Biochemist: One lysine stands out at this site. Its neighbours are mostly greasy, leucine and phenylalanine among them, so a binder has to satisfy its charge without giving up the oily contacts around it. The target is an EthD domain-containing protein from Dothideomycetidae, and the binder is a minibinder of 70 residues.
Target sequence: MAGLTVLYHKGTTLDMDHYLKVHIPLVEKLWGPYGMESAKVYKMDDDAAFCAQATLTWGSLDQIKKALAAPATKEIQDDVKKFADKEPIFIFGETLVSTGQEGAKSKI
Starting binder sequence: SEARELIMEMIDVMFEVMMVPNASPEMREKNARLNRLLMQLMREEEVSPELEREIRELMEELRRMIREAQ

Predicted complex (target, then binder):
Amino acid sequence: MAGLTVLYHKGTTLDMDHYLKVHIPLVEKLWGPYGMESAKVYKMDDDAAFCAQATLTWGSLDQIKKALAAPATKEIQDDVKKFADKEPIFIFGETLVSTGQEGAKSKI
Amino acid sequence: SEARELIMEMIDVMFEVMMVPNASPEMREKNARLNRLLMQLMREEEVSPELEREIRELMEELRRMIREAQ
């Protein structure tokens, strides 16, 4: 398993309704065929270095690479400008351990 | 597209850097630059010759540093 972490800089103005109700479904639609397995969005504390985070899980790093390079990714990235006034940071990682029970799914 | 092919190469290099144990500060800084350029390219249909040159020089430097770390 592998993960893509998306971090929004402190001070970013976020339209959370668009992010949760429009952007995340778009991401699921366009990256789901490339093996994206789940998406979680976190609102961070006001004092944190980042104001929001998305954690996207994938079957492998190779799947993340193919998804990010897909033509559909332009549509996803163009949509970011509709809800965020600053570009986020993308961080990749390979899953080294996963424990615990599966959490509740978001209903957005 | 030519930008999409470049994106694939950039990500390959970033994955290789991720696998280097104790990457040097210089390697980490160059990889962070490559990441920022990736974010830019993910919204582009075309890449300028100047930007492509910058990216390819950066990747070549990173590839050399990866080989030296092995």
């Amino acid at each position: 398993m592998a993960g893509l972490t998306v971090l929004y800089h402190k001070g970013t103005t976020l339209d959370m309704d668009h992010y949760l109700k429009v952007h995340i479904p778009l991401v699921e639609k366009l990256w789901g065929p490339y093996g994206m397995e789940s998406a979680k969005v976190y609102k961070m504390d006001d004092d944190a270095a980042f104001c929001a985070q998305a954690t996207l899980t994938w079957g492998s790093l190779d799947q993340i690479k193919k998804a990010l390079a897909a033509p559909a990714t332009k549509e996803i990235q163009d949509d970011v400008k509709k809800f965020a006034d600053k570009e986020p940071i993308f961080i990749f990682g390979e899953t080294l351990v996963s424990t615990g029970q599966e959490g509740a799914k978001s209903k957005i | 597209s030519e930008a999409r092919e470049l994106i694939m190469e950039m990500i390959d290099v970033m994955f290789e850097v991720m696998m280097v144990p104790n990457a040097s500060p210089e390697m980490r800084e160059k990889n962070a630059r490559l990441n920022r350029l990736l974010m830019q390219l993910m919204r582009e249909e075309e890449v300028s010759p100047e930007l492509e040159r910058e990216i390819r020089e950066l990747m070549e430097e990173l590839r050399r540093m990866i080989r030296e770390a092995q």
Which residues meet at this interface?

Structural biologist: The lysine is the target's Lys65. It sits on a helix with Leu61, Leu68 and Ala69, and beside that helix runs a strand carrying Ile89, Phe90, Ile91 and Phe92. The binder covers both with two helices. From its helix 1, Asp12 forms a salt bridge with Lys65, while Ile7, Met8, Ile11, Met14 and Phe15 supply greasy contacts. From its helix 2, Asn35, Leu38, Met39, Met42 and Arg43 reach the strand and the target's Gln77 and Glu87. Everything here, structures and effects alike, is computed by modelling the complex and scoring its interface, not measured. Whether any of these designs really binds is unknown.

Biochemist: Start with the binder's Leu38, on helix 2, which rests against the target's Phe92. What does L38K do?

Structural biologist: L38K is predicted to be very harmful, so the working design stays as it was. The model gives Lys38 no reliable position, which leaves no new contacts to read. The likely reason is polarity: a charged lysine is a poor replacement for leucine beside an aromatic ring.

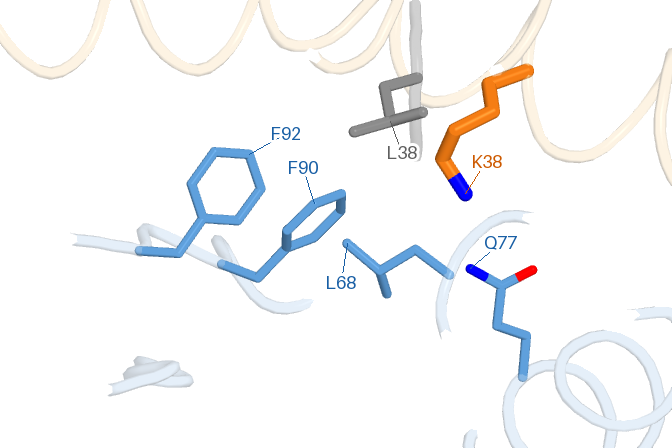
Close-up of L38K, with the old side chain in gray, the new one in orange and the target's residues, including Phe90 and Phe92, in blue. In every panel, a dashed line is a polar contact in that particular model; only those that persist from model to model count as bonds in the text.

Biochemist: Now the partner of that distinctive lysine. Asp12, on the binder's helix 1, touches Lys65 and holds it in a salt bridge. How does D12Y fare?

Structural biologist: It comes out far behind in the prediction, and Asp12 is kept. Tyr12 isn't placed with any certainty. Tyrosine carries no negative charge, so the loss of the salt bridge to Lys65 probably accounts for much of the damage.

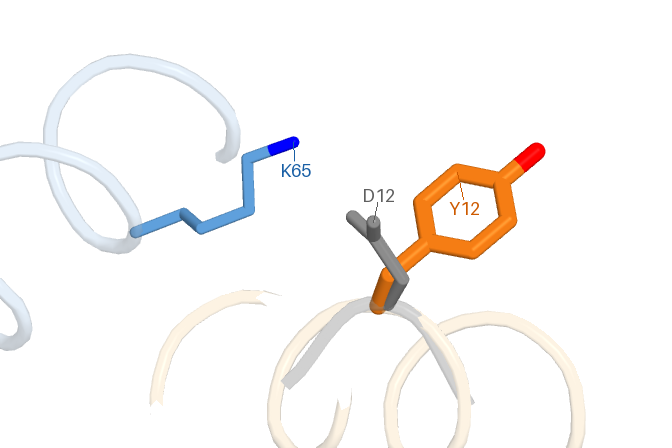
Close-up of D12Y, with the variant laid onto the earlier design's pose, beside the target's Lys65.

Biochemist: Further along helix 1, the binder's Met14 also leans on the target's Phe92. What happens with M14V, which keeps the side chain greasy but shortens it?

Structural biologist: The variant is predicted to diminish binding, plainly though not drastically, and methionine stays. The model is unsure where Val14 goes. Since both residues are hydrophobic, size is the likelier issue: valine has less reach and less surface to offer Phe92.

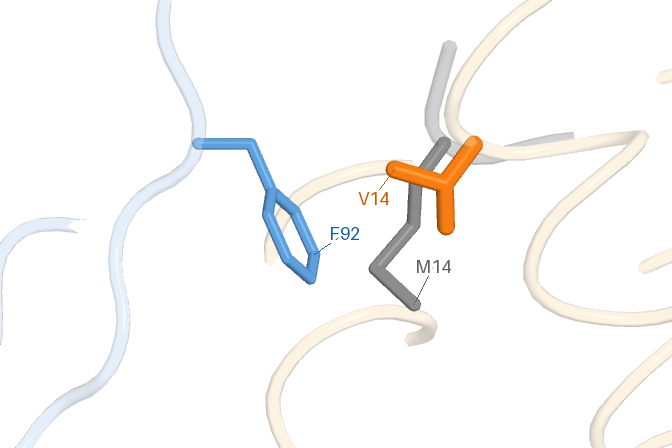
Close-up of M14V near the target's Phe92.

Biochemist: Met42, on the binder's helix 2, touches four target residues: Leu68, Thr73, Gln77 and Phe90. M42T puts a small, partly polar side chain there. Does the prediction notice?

Structural biologist: Hardly. M42T is predicted to be harmless, about level with the working design, which therefore keeps its methionine. Thr42 still touches Thr73 and now hydrogen-bonds to Gln77, but its contacts with Leu68 and Phe90 are gone. A plausible reading is that the new polar contact roughly pays for the lost greasy ones.

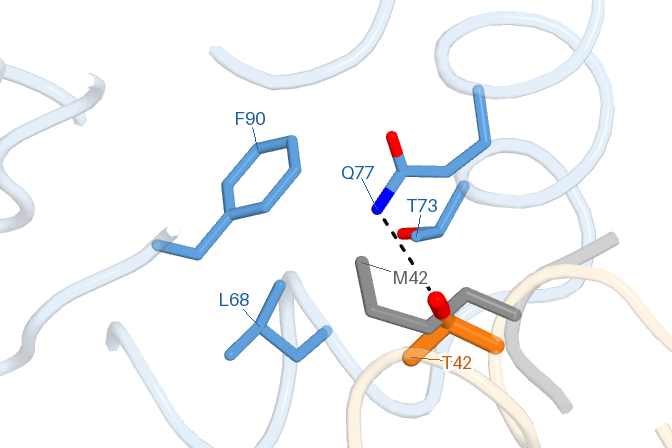
Close-up of M42T with the target's Leu68, Thr73, Gln77 and Phe90.

Biochemist: Arg4 lies near the start of the binder's helix 1 and touches the target's Ala69. What about R4Y, which trades a charged chain for an aromatic one?

Structural biologist: It comes out behind in the prediction by a clear margin, so Arg4 remains. Tyr4 has no dependable position in the model. Arginine's one listed contact, with a small alanine, doesn't explain the loss. The change removes a positive charge and alters the shape, and this variant can't separate the two.

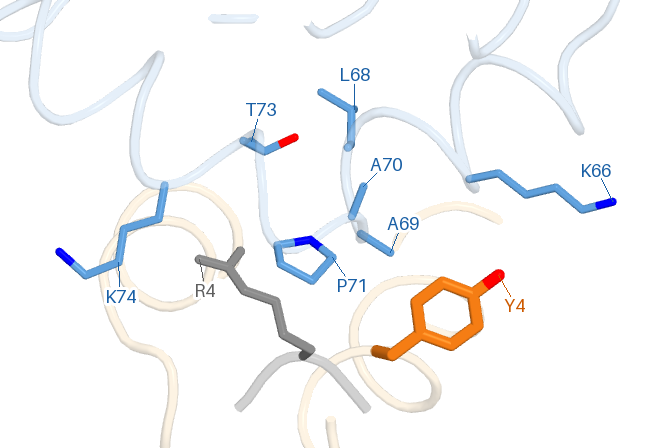
Close-up of R4Y near the target's Leu68, Ala69, Pro71 and Lys74.

Biochemist: Ile11 is in the middle of the binder's helix 1, against the target's Lys65 and Leu68. I11V removes a single carbon. Is that enough to matter?

Structural biologist: Yes, I11V is predicted to boost binding, and it is carried forward: the working design now has Val11. Val11 touches Lys65 but no longer Leu68. Elsewhere, the binder's Arg43 gains a hydrogen bond to the backbone of the target's Gln77. The smaller side chain may let the helices settle a little better, though that is only an inference from its size.

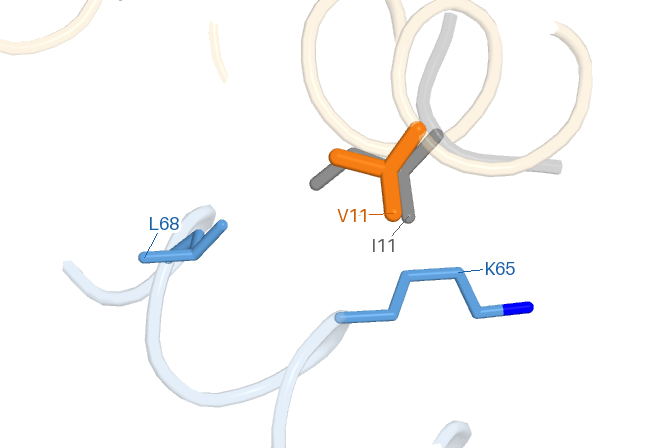
Close-up of I11V with the target's Lys65 and Leu68.

Biochemist: Back to Met42 in this updated design, where it still meets Leu68, Thr73, Gln77 and Phe90. How does M42Q do, with a polar side chain of similar length?

Structural biologist: M42Q is predicted to be very harmful, and the methionine stays. The model doesn't settle on a position for Gln42. Polarity alone can't be the whole story, because threonine at this position is about neutral. Perhaps a longer polar chain is harder to accommodate among these partly greasy neighbours, but the contacts don't prove it.

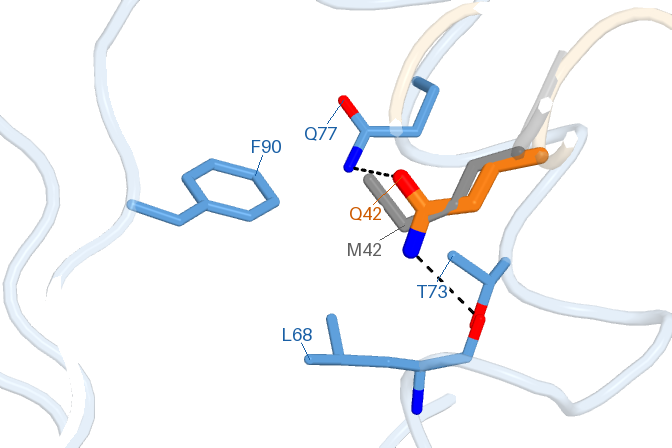
Close-up of M42Q with the target's Leu68, Thr73, Gln77 and Phe90.

Biochemist: One turn back on helix 2, the binder's Met39 rests on the target's Phe90. What does M39D do?

Structural biologist: The prediction puts it far behind, so Met39 is retained. Asp39 can't be located with confidence. Aspartate is small and charged, a poor substitute for methionine against a phenylalanine, and the target's negatively charged Glu87 is in the same neighbourhood.

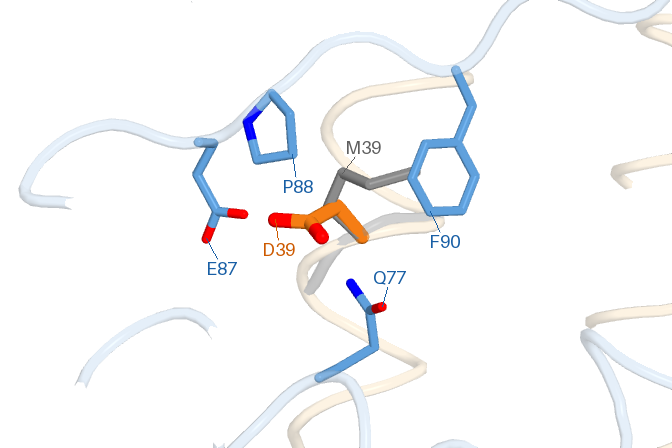
Close-up of M39D, with the variant laid onto the earlier design's pose, near the target's Gln77, Glu87, Pro88 and Phe90.

Biochemist: Then take the same methionine, with its contact to Phe90, in the opposite direction. M39W is large, greasy and aromatic. Does that suit the spot?

Structural biologist: M39W is also predicted to diminish binding, though less severely than the aspartate, and the working design is unchanged. Trp39 does touch Phe90, and it adds Gln77. Meanwhile, the binder's Arg43 loses its hydrogen bond to the backbone of Gln77. Tryptophan's bulk may be disturbing that neighbour, which would offset the extra contact.

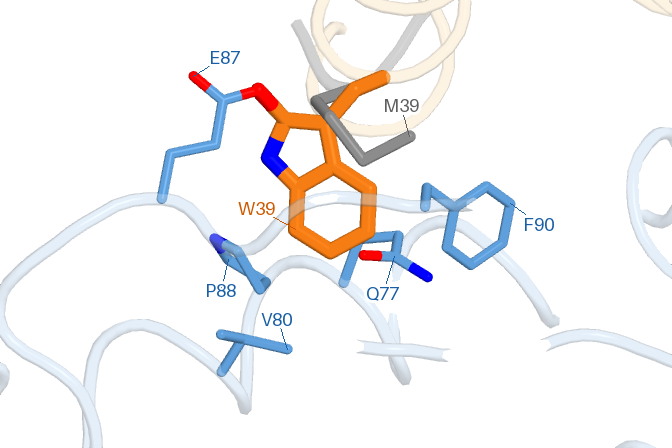
Close-up of M39W with the target's Gln77, Glu87, Pro88 and Phe90.

Biochemist: Asn35, also on the binder's helix 2, hydrogen-bonds to the backbone of the target's Phe90. N35L gives up that polar group for a greasy one, on a strand rich in greasy residues. Which counts for more?

Structural biologist: The polar group, it seems. N35L comes out behind in the prediction, and asparagine is kept. Leu35 touches both Phe90 and Phe92, but it can't make the hydrogen bond, and Arg43's bond to the backbone of Gln77 disappears as well. The likely lesson is that added greasy contact doesn't make up for lost hydrogen bonds here.

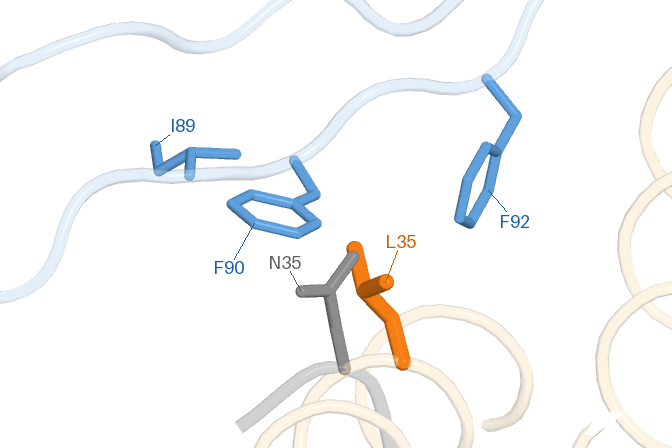
Close-up of N35L with the target's Ile89, Phe90 and Phe92.

Biochemist: On helix 1, the binder's Ile7 now touches the target's Leu68 and Ala69. I7A trims it almost to the backbone. What follows?

Structural biologist: A large predicted loss, so Ile7 stays. The position of Ala7 is itself uncertain in the model. Alanine is too small to replace the greasy surface that isoleucine offers Leu68 and Ala69, which is probably why the variant suffers.

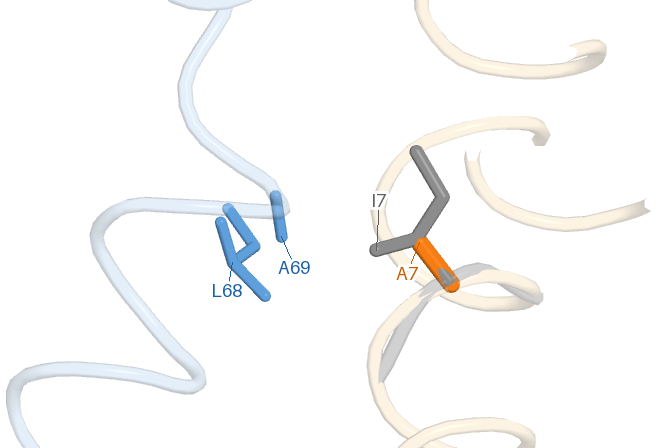
Close-up of I7A, with the variant laid onto the earlier design's pose, near the target's Leu68 and Ala69.

Biochemist: Val11, the residue brought in by I11V, sits against the target's Lys65. V11W tries the largest side chain there. How is it received?

Structural biologist: V11W is predicted to be very harmful, and Val11 is kept. No trustworthy placement emerges for Trp11. Set beside the gain from trimming isoleucine to valine, this suggests limited room at position 11, where a bulky ring would be hard to fit.

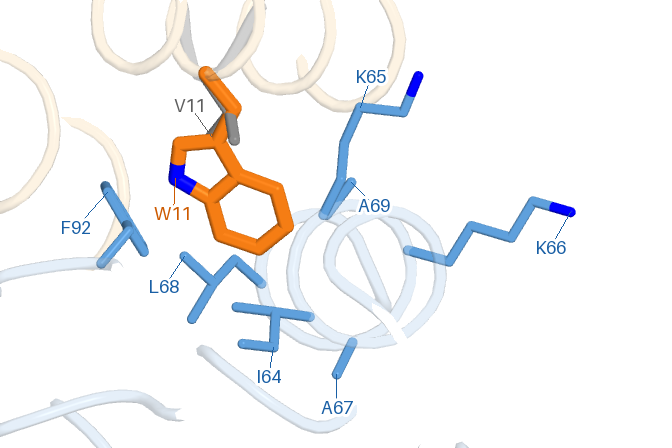
Close-up of V11W, with the variant laid onto the earlier design's pose, near the target's Lys65, Leu68, Ala69 and Phe92.

Biochemist: Return to Arg4 and its contact with the target's Ala69. R4L uses a greasy side chain without an aromatic ring. Does that change the picture?

Structural biologist: Not favourably. R4L comes out far behind in the prediction, further than the tyrosine variant does, and arginine remains. Leu4 is not confidently placed. Both uncharged replacements lose ground, so the arginine's charge may matter at this edge, but its contact with Ala69 doesn't show how.

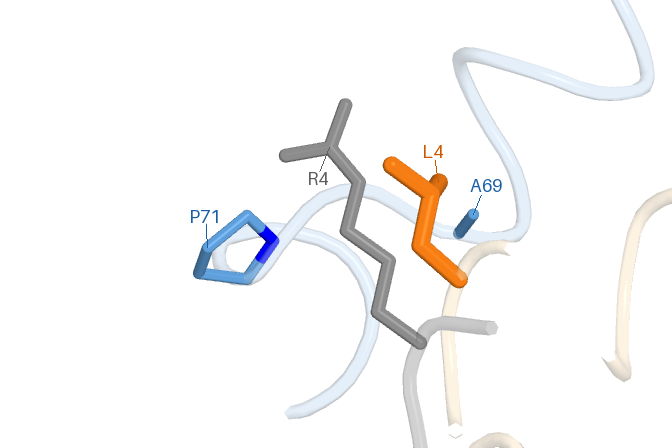
Close-up of R4L near the target's Ala69 and Pro71.

Biochemist: Leu38 on helix 2 now only grazes the target's Leu68 and Phe92. L38F keeps it hydrophobic and adds an aromatic ring. Is there something to gain?

Structural biologist: The prediction says no: L38F is very harmful, and the leucine stays. The model can't fix a position for Phe38. Lysine fails here too, so the spot seems to want a side chain that is both greasy and no bulkier than leucine. That is an inference, as leucine's own contacts are slight.

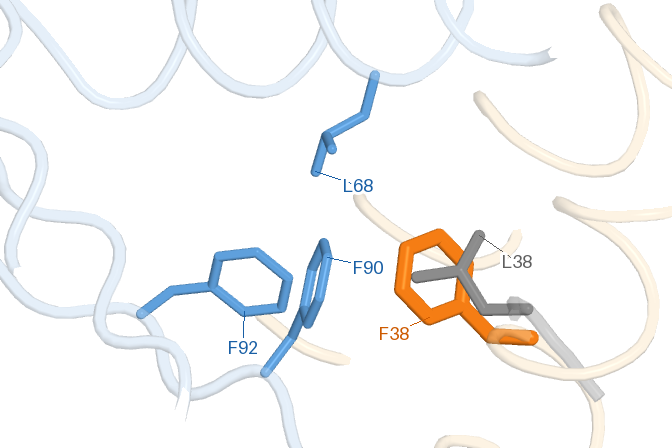
Close-up of L38F near the target's Leu68, Phe90 and Phe92.

Biochemist: Arg43 is the busiest polar residue on the binder's helix 2. It forms a salt bridge with the target's Glu87, hydrogen-bonds to the backbone of Gln77, and touches Gln77 and Lys81, although Lys81 carries the same charge. What if R43E reverses its sign?

Structural biologist: R43E is predicted to diminish binding, a clear loss, so the arginine is retained. Glu43 does pair with Lys81, but it now lies near Glu87, which is also negative. One salt bridge replaces another, one like-charge clash replaces another, and the hydrogen bond to Gln77 is lost. That missing bond is a reasonable explanation for the deficit.

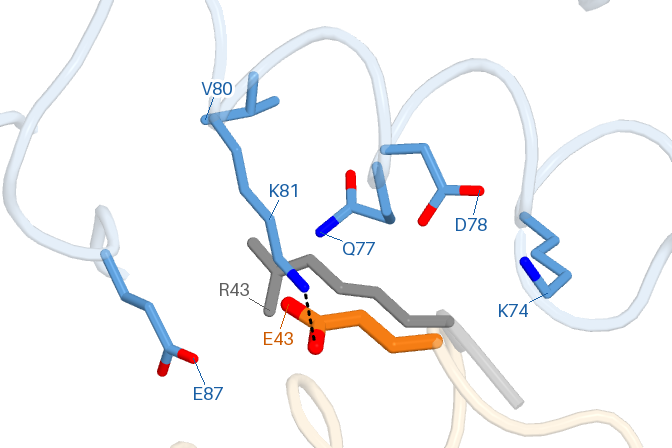
Close-up of R43E with the target's Gln77, Lys81 and Glu87.

Biochemist: Ile7 once more, against the target's Leu68 and Ala69. I7M stays greasy and isn't small. Does it hold up better than alanine?

Structural biologist: No, I7M is again predicted to be very harmful, and isoleucine is kept. Met7 has no clear position. Because methionine is hydrophobic too, greasiness alone evidently isn't enough. Isoleucine's compact, branched shape may simply fit better than either a longer chain or a shorter one.

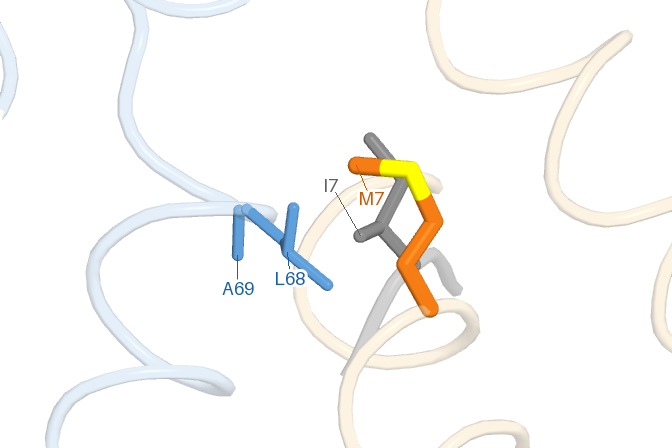
Close-up of I7M near the target's Leu68 and Ala69.

Biochemist: Next to it, the binder's Met8 touches the target's Lys65 and Ala69. M8Q is similar in length but polar. Does the neighbouring lysine welcome that?

Structural biologist: Apparently not. M8Q falls far behind in the prediction, and Met8 stays. Gln8 is left without a reliable pose. Methionine probably works by covering Ala69 and the greasy part of the lysine's chain, which a polar amide does less well.

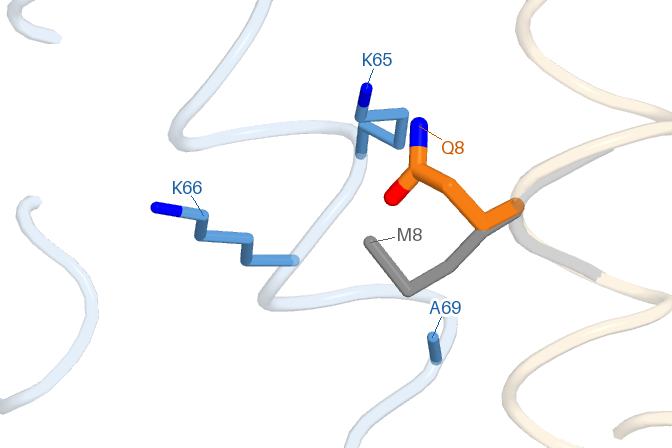
Close-up of M8Q, with the variant laid onto the earlier design's pose, near the target's Lys65, Lys66 and Ala69.

Biochemist: M42T was level when position 11 was still isoleucine. With Val11 in place, Met42 touches the same four residues: Leu68, Thr73, Gln77 and Phe90. Does the same mutation read differently now?

Structural biologist: It is predicted to be neutral again, so methionine stays. Thr42 touches Thr73 and hydrogen-bonds to Gln77, as before. This time Arg43 loses its hydrogen bond to the backbone of Gln77, yet the overall result hardly moves. Gains and losses seem to balance in either background.

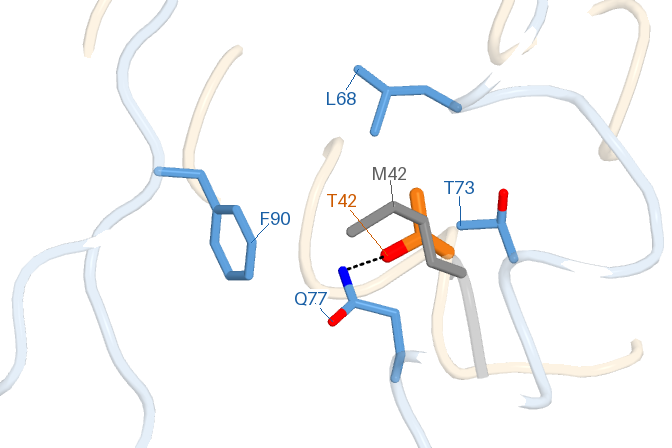
Close-up of M42T in the design carrying Val11, with the target's Leu68, Thr73, Gln77 and Phe90.

Biochemist: Finally, Asn31, near the start of the binder's helix 2, has no steady contact with the target. N31Y puts a large aromatic side chain with a hydroxyl there. What does it find?

Structural biologist: N31Y is predicted to boost binding strongly, and it joins Val11 in the working design. Tyr31 touches the target's Ile89 and hydrogen-bonds to the backbone of Phe90. Other binder residues gain as well: Met8 reaches Lys66, Met18 reaches Ile91, and Asn35 hydrogen-bonds to the backbone of Pro88. Tyrosine likely helps because it brings greasy surface and a polar group to a place that had been idle.

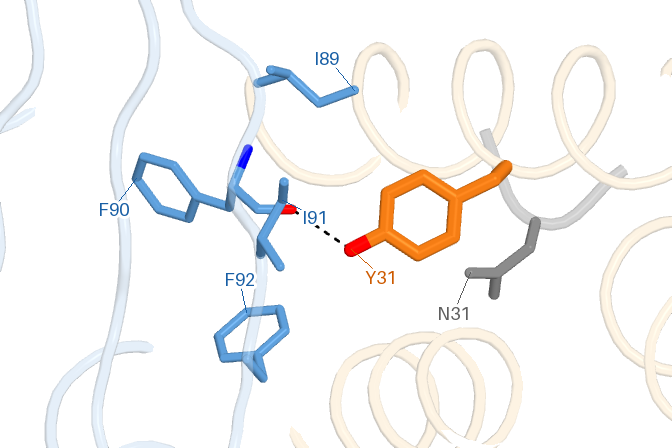
Close-up of N31Y with the target's Ile89, Phe90, Ile91 and Phe92.

Biochemist: So which design ends up best overall, and what separates it from the start?

Structural biologist: The best is the one with two mutations, I11V and N31Y. It is predicted to be far better than the starting design, with a confidently modelled interface.
Final binder sequence: SEARELIMEMVDVMFEVMMVPNASPEMREKYARLNRLLMQLMREEEVSPELEREIRELMEELRRMIREAQ

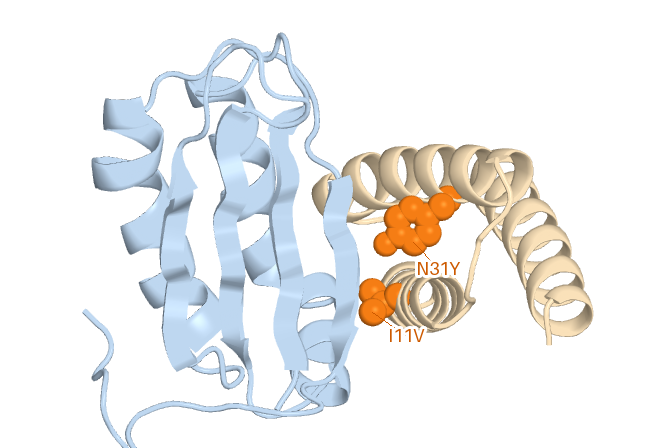
The whole final complex, with the target in pale blue, the binder in pale orange and the side chains that differ from the start as orange spheres.

Biochemist: What, then, does this target want from a binder?

Structural biologist: On helix 1, the predictions favor a negative charge at position 12 to pair with the target's Lys65, surrounded by fitted greasy side chains: isoleucine at 7, methionine at 8 and 14, and a small valine at 11. Phe15 and Met18 also touch the target in the final model, but no variant tests them.

On helix 2, they favor tyrosine at 31 and asparagine at 35, both hydrogen-bonding to the backbone along the target's strand. Leucine suits 38, methionine suits 39, and arginine at 43 serves Glu87 and Gln77 together. Position 42 is more forgiving: methionine and threonine come out level, but glutamine doesn't.

Biochemist: And what should a designer avoid?

Structural biologist: Avoid charge at 38 and 39, and extra bulk at 11, 38 and 39. Don't trade the hydrogen bonds of Asn35 for grease, or reverse the charge at 43. Arginine at 4 is worth keeping, though the reason remains unclear. The broadest lesson the predictions favor is to respect the fit where contacts already exist, and to look for idle positions beside the strand, where a side chain both greasy and polar can add something new.